The target is a DNA-deoxyinosine glycosylase from Methanospirillum, a type of repair enzyme that removes deaminated bases from DNA.

Target sequence: MNRLSDRLIGFEPVVDITSRVLIVGSFPSKLSLQTGQYYANPRNDFWKIMGTIIGMPVDLPYDDRLSFLLSQGFGLWDVVYSCSRMGSSDSAIRDPEPAPIGSLLSRYPGISAVFCNGRRSETGLEQAMKLGQENKKRMVHTGYLPSSSPAHAVRFEEKCQSWMILRDYIVP

The site centered on a helical stretch of the target from Y62 to Q72. Around it lay the loop from E12 to R20, the R107 and Y108 pair, and the chain's tail, ending in V171 and P172.

The starting design was a minibinder of 75 residues: DPERRARLRELFAAQLARFVESRAILAGIDAGDPAVLQEFPRPPSPRRIRWNRRALILRAYFTAAKMRRYGRELA

Backbone model:
Amino acid sequence: MNRLSDRLIGFEPVVDITSRVLIVGSFPSKLSLQTGQYYANPRNDFWKIMGTIIGMPVDLPYDDRLSFLLSQGFGLWDVVYSCSRMGSSDSAIRDPEPAPIGSLLSRYPGISAVFCNGRRSETGLEQAMKLGQENKKRMVHTGYLPSSSPAHAVRFEEKCQSWMILRDYIVP
Amino acid sequence: DPERRARLRELFAAQLARFVESRAILAGIDAGDPAVLQEFPRPPSPRRIRWNRRALILRAYFTAAKMRRYGRELA
């Protein structure tokens, strides 16, 4: 079936019951899908930024980087659950099925904030948050982070400065 | 300074609560407690169990380190 070869499924969320902040992208890049790893492109600044702001050693193996994020109260997901894609950029996303972030937030009441990694994530968040709103409306802070993608032409230090807001969600 | 000491006690109490929580969840995972395991996003794979156990161990380590630091400043 040729149409199934064109449809891509994103990652499961990385969260646990101690999570406080969800960081969401749009959809995994081609390299991320090939490796099964969030933000696998070495030119993506995500891991270096998080290393800088939360003190995570930059050379940890991937599974240990996930454990470190979780230990600090951060979770990961994307706003698109499945889509068609013809390239790695967010502009290549076609026919998106939104991820049920509303359901995730209902299941994990400790999450008090959702931060969007990039404009495409920010644009898609409203629809994703609507999925699973059977429960009472919850106050959840939403915020924007300049994209960690190499396509976002901003100096690394400037990205780190903007992402520093995430430190407000680490218990001191 | 009394205000600084009061703040340090609050920080210590917050870290103690996080430490106790982390140890309780970890013990539940290790015991195979269904109530604890049901809180994961899906029936957990062995890889996901390893992630979460390690995350809870790290969380407990960091909270203990902060408690020791705040306790030293209170002494």
């Amino acid at each position: 079936m040729n149409r199934l070869s064109d449809r891509l499924i994103g990652f499961e969320p990385v969260v646990d019951i101690t999570s406080r902040v969800l960081i969401v992208g749009s959809f995994p890049s081609k390299l991320s899908l090939q490796t099964g790893q969030y933000y696998a492109n070495p030119r993506n600044d995500f891991w270096k930024i998080m290393g800088t702001i939360i003190g995570m050693p930059v050379d940890l193996p991937y599974d240990d980087r996930l454990s470190f994020l979780l230990s600090q109260g951060f979770g990961l997901w994307d706003v698109v659950y499945s889509c068609s894609r013809m390239g790695s950029s967010d502009s290549a996303i076609r026919d998106p099925e939104p991820a049920p972030i509303g359901s995730l937030l209902s299941r994990y009441p400790g999450i008090s904030a959702v931060f969007c990694n990039g404009r495409r994530s920010e644009t898609g968040l409203e629809q994703a948050m609507k999925l699973g709103q059977e429960n009472k409306k919850r106050m959840v802070h939403t915020g924007y982070l300049p994209s960690s993608s190499p396509a976002h032409a901003v100096r690394f230090e400037e990205k780190c400065q903007s992402w520093m807001i995430l430190r407000d969600y680490i218990v001191p | 300074d009394p205000e600084r000491r009061a703040r340090l006690r609050e920080l210590f109490a917050a870290q103690l609560a996080r430490f106790v929580e982390s140890r309780a969840i970890l013990a539940g995972i290790d015991a195979g407690d269904p109530a604890v395991l049901q809180e994961f996003p899906r029936p957990p794979s062995p890889r996901r169990i390893r992630w979460n156990r390690r995350a809870l161990i790290l969380r407990a380590y960091f909270t203990a380190a902060k408690m020791r630091r705040y306790g030293r400043e209170l002494a």

Its third helix lay along the target's helical stretch, its first helix reached the tail, and its second helix and the following loop met R107 and Y108. Nothing here was measured at the bench: every structure and every effect on binding came from a prediction. Each variant was made from the best design so far, the current lead, and compared with it.

## Variant 1: P41G

P41G left computed binding about where it was. In the binder's loop, proline had rested on the target's Y108 and made a backbone hydrogen bond to R107. Glycine kept no steady contact, and the neighboring F40 and R42 lost contacts too. New ones from helix 3 to the target's D16, T18 and S71 may have compensated. The starting design remained the lead.

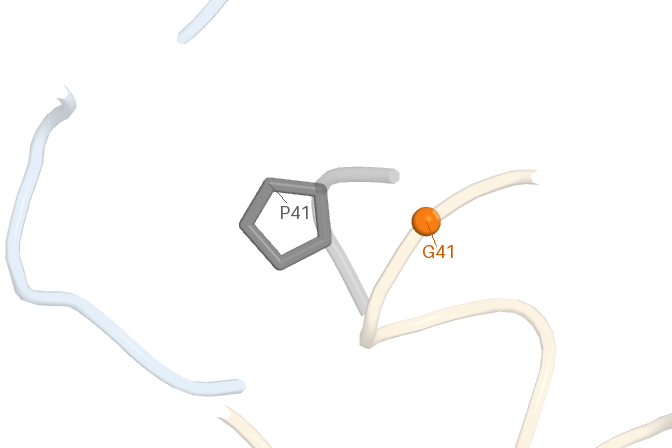
P41G, with the old binder overlaid on the new pose and no target residue near enough to draw; close-ups show the old side chain in gray, the new in orange and target residues in blue. These views use one predicted model apiece and draw its polar contacts as dashes; only those that persist from model to model count as bonds in the text.

## Variant 2: R47Y

With R47Y, computed binding fell sharply. This helix 3 arginine had formed a salt bridge with the target's D63, which a neutral tyrosine cannot do. The variant could not be placed reliably on the target, so the missing charge pair is only a likely cause. The change was dropped.

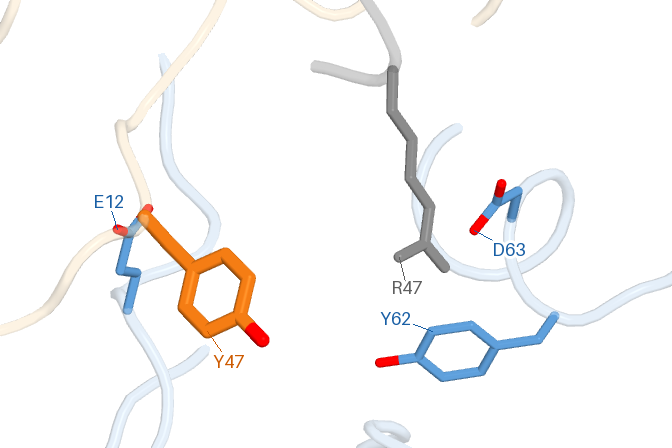
R47Y laid onto the earlier design's pose, beside target residues E12, Y62 and D63.

## Variant 3: R54I

R54I also sent computed binding far down. Two turns further along helix 3, arginine had lain against the target's D64 and S67 and paired its charge with D64. Short, branched isoleucine has neither that reach nor that charge, which may be why no convincing pose emerged. R54 stayed.

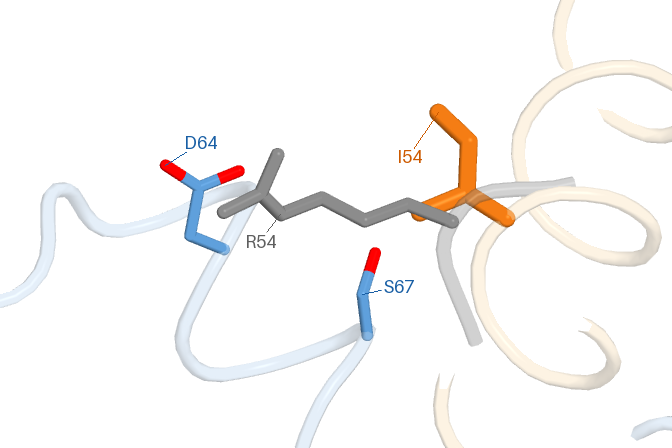
R54I with target residues D64 and S67.

## Variant 4: A55R

Computed binding dropped steeply with A55R. The helix 3 alanine had sat against the target's S67 and L70, and the arginine version found no dependable placement. A methyl group lets two helices approach closely, and a long side chain probably had no room. Alanine was kept.

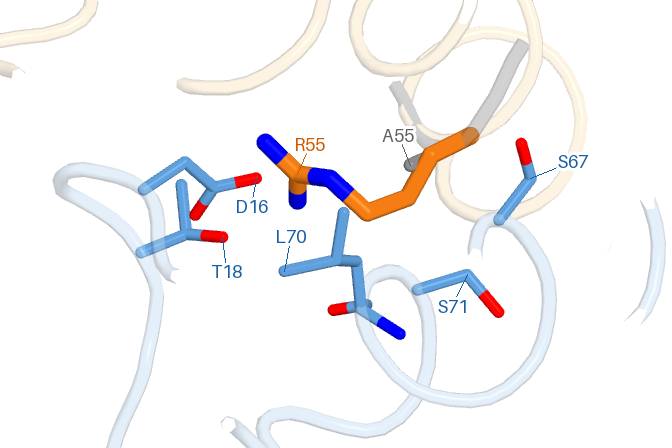
A55R laid onto the earlier design's pose, among target residues D16, T18, S67, L70 and S71.

## Variant 5: R42D

R42D raised computed binding. The loop arginine had formed a salt bridge with the target's E12, whereas aspartate had no steady partner. The binder's A55 gained contact with S71, while P41 lost its bond to R107 and L58 its contact with F68. These shifts do not readily explain the gain, though an acid may sit more comfortably near the target's positive R107. This variant became the current lead.

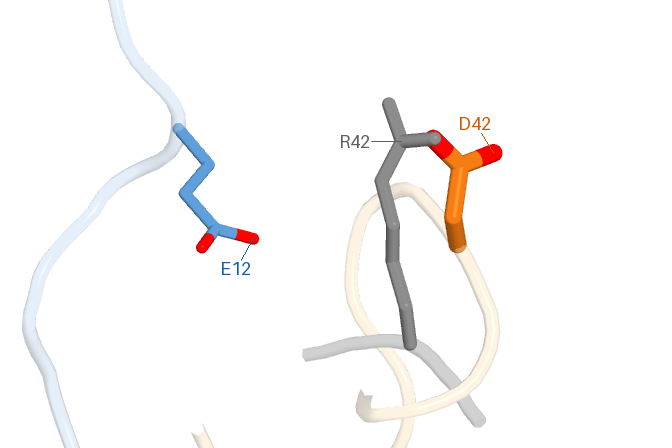
R42D with target residue E12.

## Variant 6: E39L

Computed binding held steady with E39L. In the current lead, this helix 2 glutamate only grazed the target's R107. Leucine settled against I17 and made a backbone hydrogen bond to Y108, while the binder's D42 paired with R107 and F40 met D16. The extra contacts brought no clear predicted benefit, and the change was not kept.

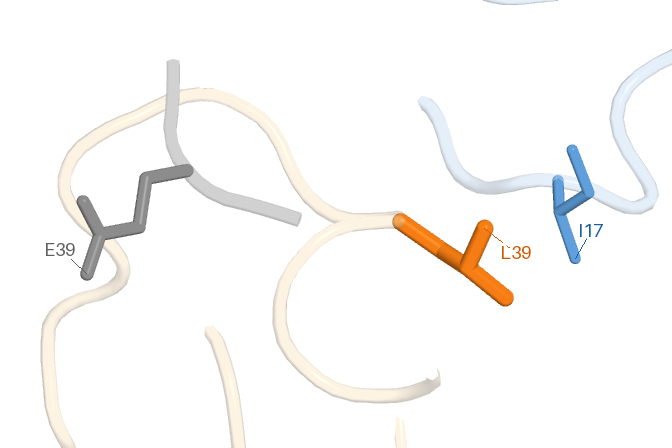
E39L near target residue I17, with the old binder overlaid on the new pose.

## Variant 7: E39W

E39W drove computed binding up by a large margin. Where glutamate had brushed the target's R107, tryptophan lay against I17 and bonded through the backbone to Y108. Elsewhere, the binder's Q15 gained a hydrogen bond to V171 and L58 regained F68, although A55 and K66 each lost a contact.

A broad ring could cover the hydrophobic I17 well, but leucine had found the same partners to no effect, so the contacts alone do not account for the gain. W39 joined D42 in the current lead.

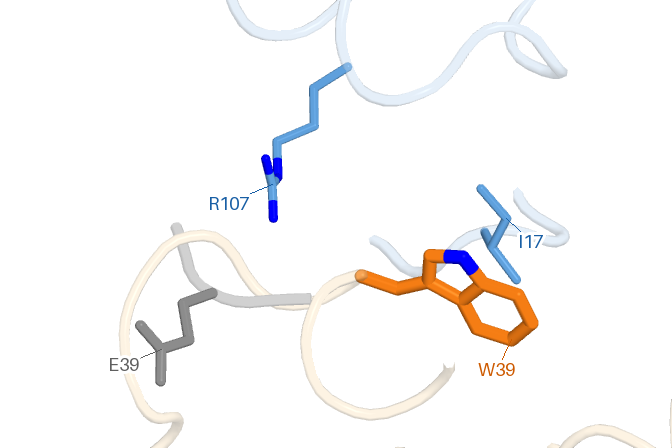
E39W near target residues I17 and R107, with the old binder overlaid on the new pose.

## Variant 8: L11Y

L11Y cut computed binding heavily. Both side chains touched the target's P172 from helix 1, but with tyrosine present, the binder's Y70 lost P172 and Q15 lost its bond to the V171 backbone. The larger ring may have crowded the residues gathered around the target's tail. Leucine stayed.

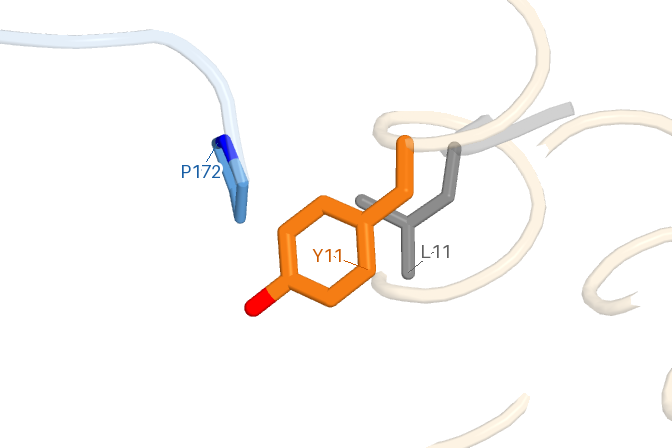
L11Y with target residue P172.

## Variant 9: L58F

Computed binding went down with L58F. From helix 3, leucine had touched the target's S67, F68 and S71; phenylalanine traded S71 for D64. The binder's W39 and P41 picked up contacts, but Q15 and Q38 lost hydrogen bonds to V171 and R107. The rigid ring seems to have shifted how the binder sat, and it was not adopted.

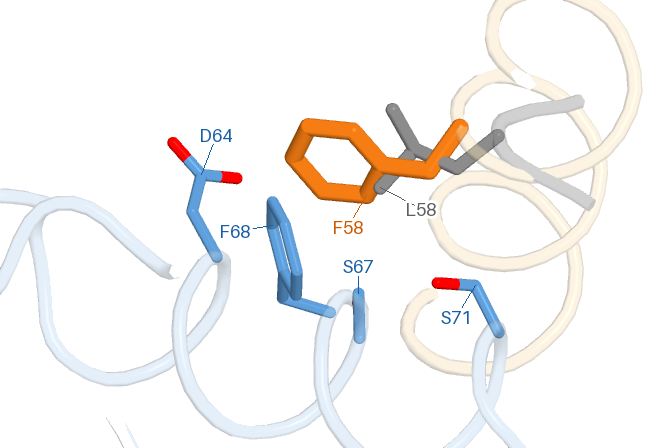
L58F with target residues D64, S67, F68 and S71.

## Variant 10: W51R

W51R moved computed binding up. Like the tryptophan before it, this helix 3 arginine lay against the target's V14, L66 and L70 and made a backbone hydrogen bond to S67. Unchanged contacts leave the reason open. Arginine's hydrocarbon stem can serve for packing, and its positive tip may suit a surface bordered by acids such as the target's D63. The current lead now carried W39, D42 and R51.

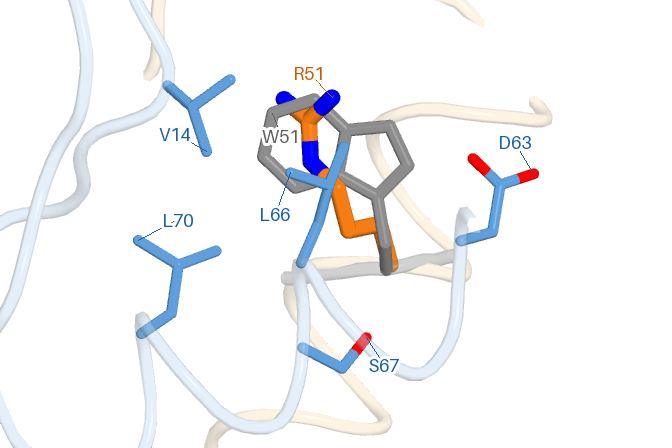
W51R with target residues V14, D63, L66, S67 and L70.

## Variant 11: Q15N

Q15N made little difference to computed binding. The helix 1 glutamine had bonded to the backbone of both V171 and P172 on the target, while the shorter asparagine reached only P172. The binder's K66 gained contact with P172, and its R18 came near the like-charged R20 of the target. A shorter amide appeared adequate, but the lead kept glutamine.

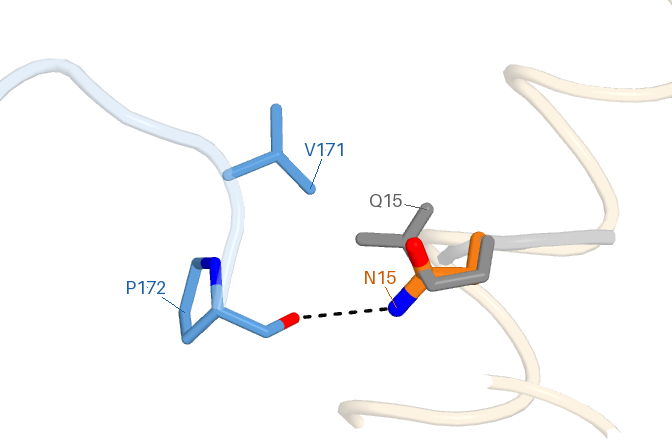
Q15N with target residues V171 and P172.

## Variant 12: W39K

With W39K, computed binding was essentially unchanged. Lysine preserved both the contact with the target's I17 and the backbone bond to Y108, presumably using its long carbon chain in place of the ring. An aromatic side chain was evidently not required here, though tryptophan stayed in the lead.

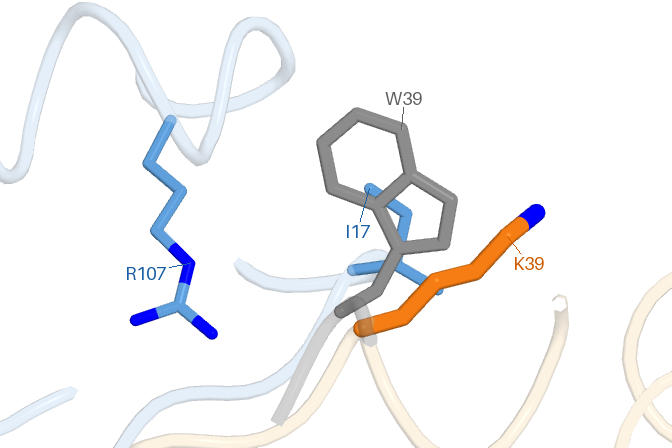
W39K with target residues I17 and R107.

## Variant 13: A55Y

Computed binding plunged with A55Y. Alanine's close fit against the target's S67 and L70 gave way to a complex that could not be modelled with confidence. Tyrosine and arginine differ in chemistry but share bulk, so their similar outcomes point to a lack of space. The change was discarded.

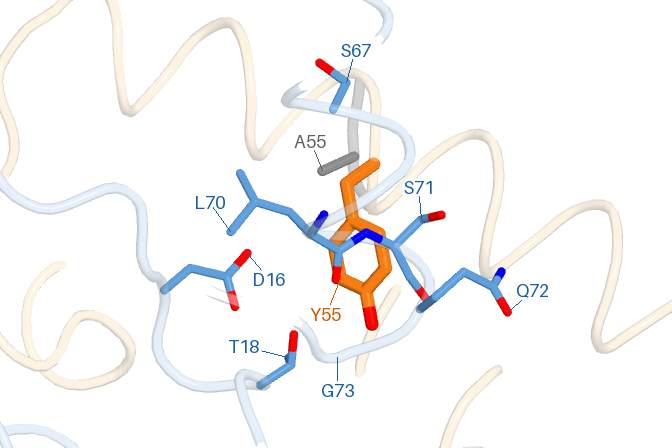
A55Y laid onto the earlier design's pose, among target residues including D16, T18, S67, L70 and S71.

## Variant 14: W39R

W39R lowered computed binding. Arginine retained tryptophan's contacts with the target's I17 and Y108, and the binder's P41 and K66 each gained one. The binder's R18 also approached the target's R20, but that had happened with Q15N at no clear cost. Since lysine was tolerated, positive charge alone is no explanation either, and the cause remains unclear. W39 was retained.

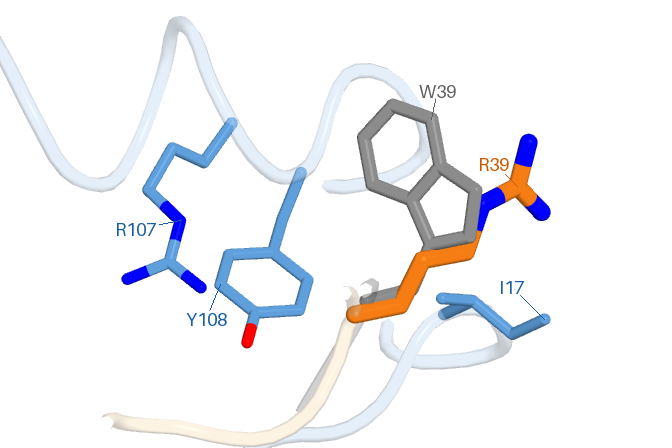
W39R with target residues I17, R107 and Y108.

## Variant 15: P41D

Computed binding neither rose nor fell appreciably with P41D. By now the loop proline only skimmed the target's P13, V15, R107 and Y108, and aspartate skimmed just R107. The binder's F40 lost its backbone bond to R107, while R48 gained a hydrogen bond to Y108. As with glycine, the position seemed forgiving, and the lead was unchanged.

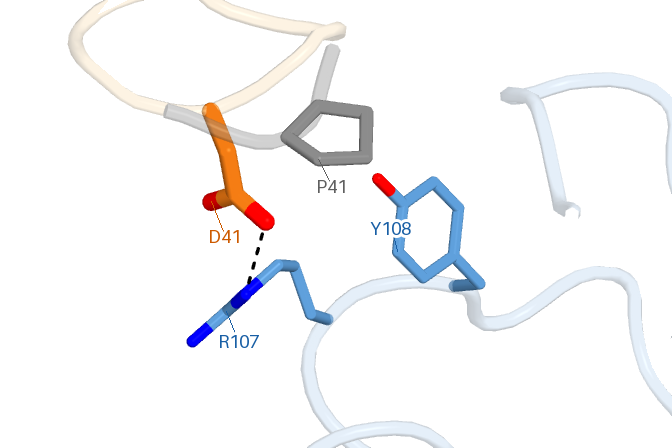
P41D near target residues R107 and Y108, with the old binder overlaid on the new pose.

## Variant 16: Y70L

Y70L brought a large drop in computed binding. Near the end of helix 3, tyrosine had rested on the target's P172, and leucine made no lasting contact. Hydrogen bonds from the binder's Q15 to V171, and from Q38 and F40 to R107, also disappeared. Aromatic rings pack well on proline, and this pairing may have steadied the wider interface. Y70 stayed.

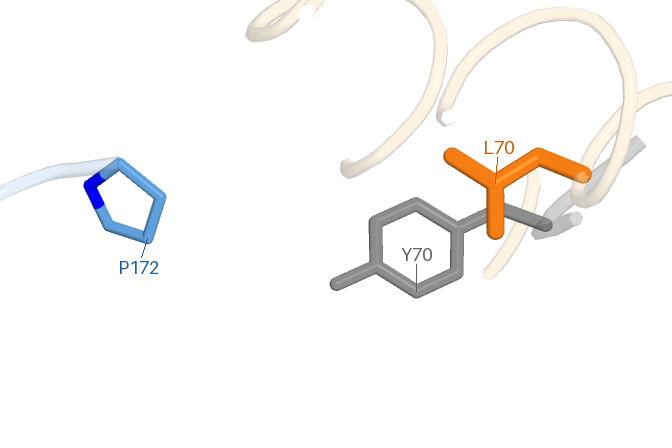
Y70L with target residue P172.

## Variant 17: F62R

Computed binding went far down with F62R. The helix 3 phenylalanine had packed against the target's F68, whereas arginine met Q72 instead. The binder's R51 also lost V14, although K66 gained P172. Giving up a hydrophobic ring-to-ring contact was the likely cost, and the change was rejected.

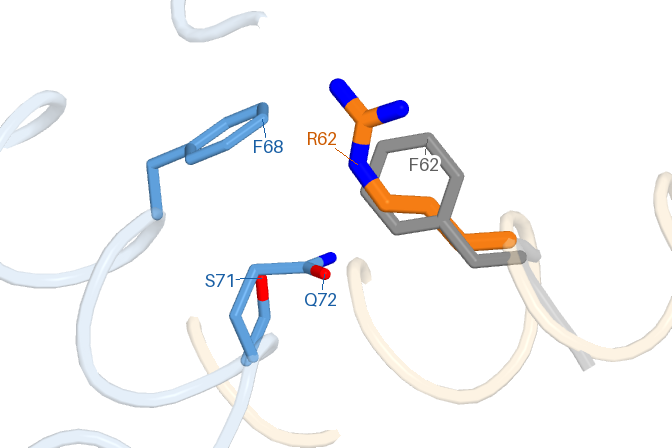
F62R with target residues F68, S71 and Q72.

## Variant 18: R48Y

R48Y had no clear effect on computed binding. Early in helix 3, arginine's salt bridge to the target's E12 was replaced by tyrosine's glancing contact with V15 and Y108, and the binder's R51 added packing on S67. This charge pair appeared more dispensable than those at D63 and D64. The lead kept R48.

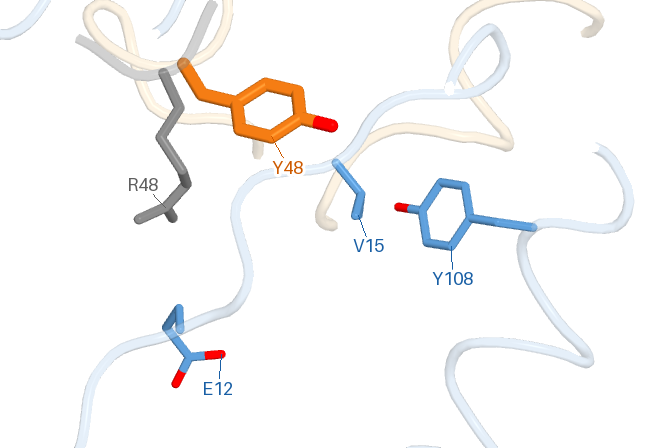
R48Y with target residues E12, V15 and Y108.

## The final design

The best design was variant 10, carrying E39W, R42D and W51R: DPERRARLRELFAAQLARFVESRAILAGIDAGDPAVLQWFPDPPSPRRIRRNRRALILRAYFTAAKMRRYGRELA

Its computed binding was far above that of the start, and its interface was predicted with confidence. In this model, the binder's D42 formed a salt bridge with the target's R107, a contact that had not been steady when the change was first made.

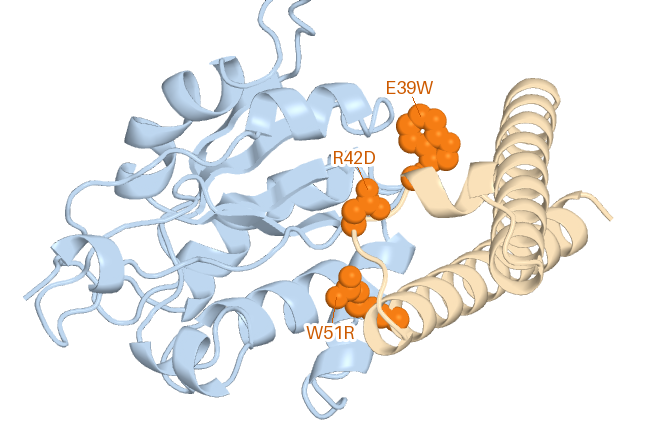
The final complex, with the target in pale blue, the binder in pale orange and the side chains that differ from the start as orange spheres.

## What this target wants

The predictions favor a binder whose third helix fits closely along the target's helical stretch. That means arginines at binder positions 47 and 54 for the target's D63 and D64, a small residue at 55 against S67 and L70, leucine at 58, and phenylalanine at 62 against F68. At 51, arginine was preferred to tryptophan over the target's V14, L66 and L70.

At the target's tail, they favor the binder's L11 and aromatic Y70 around P172, with either amide at 15 bonding to the backbone. Binder position 39, beside the target's I17, did best with tryptophan or lysine, and aspartate was preferred to arginine at 42. Positions 41 and 48 tolerated the changes tried.

The modelled results argue against bulk at binder position 55, aromatic replacements for the leucines at 11 and 58, arginine at 39, and giving up the charges at 47 and 54 or the rings at 62 and 70.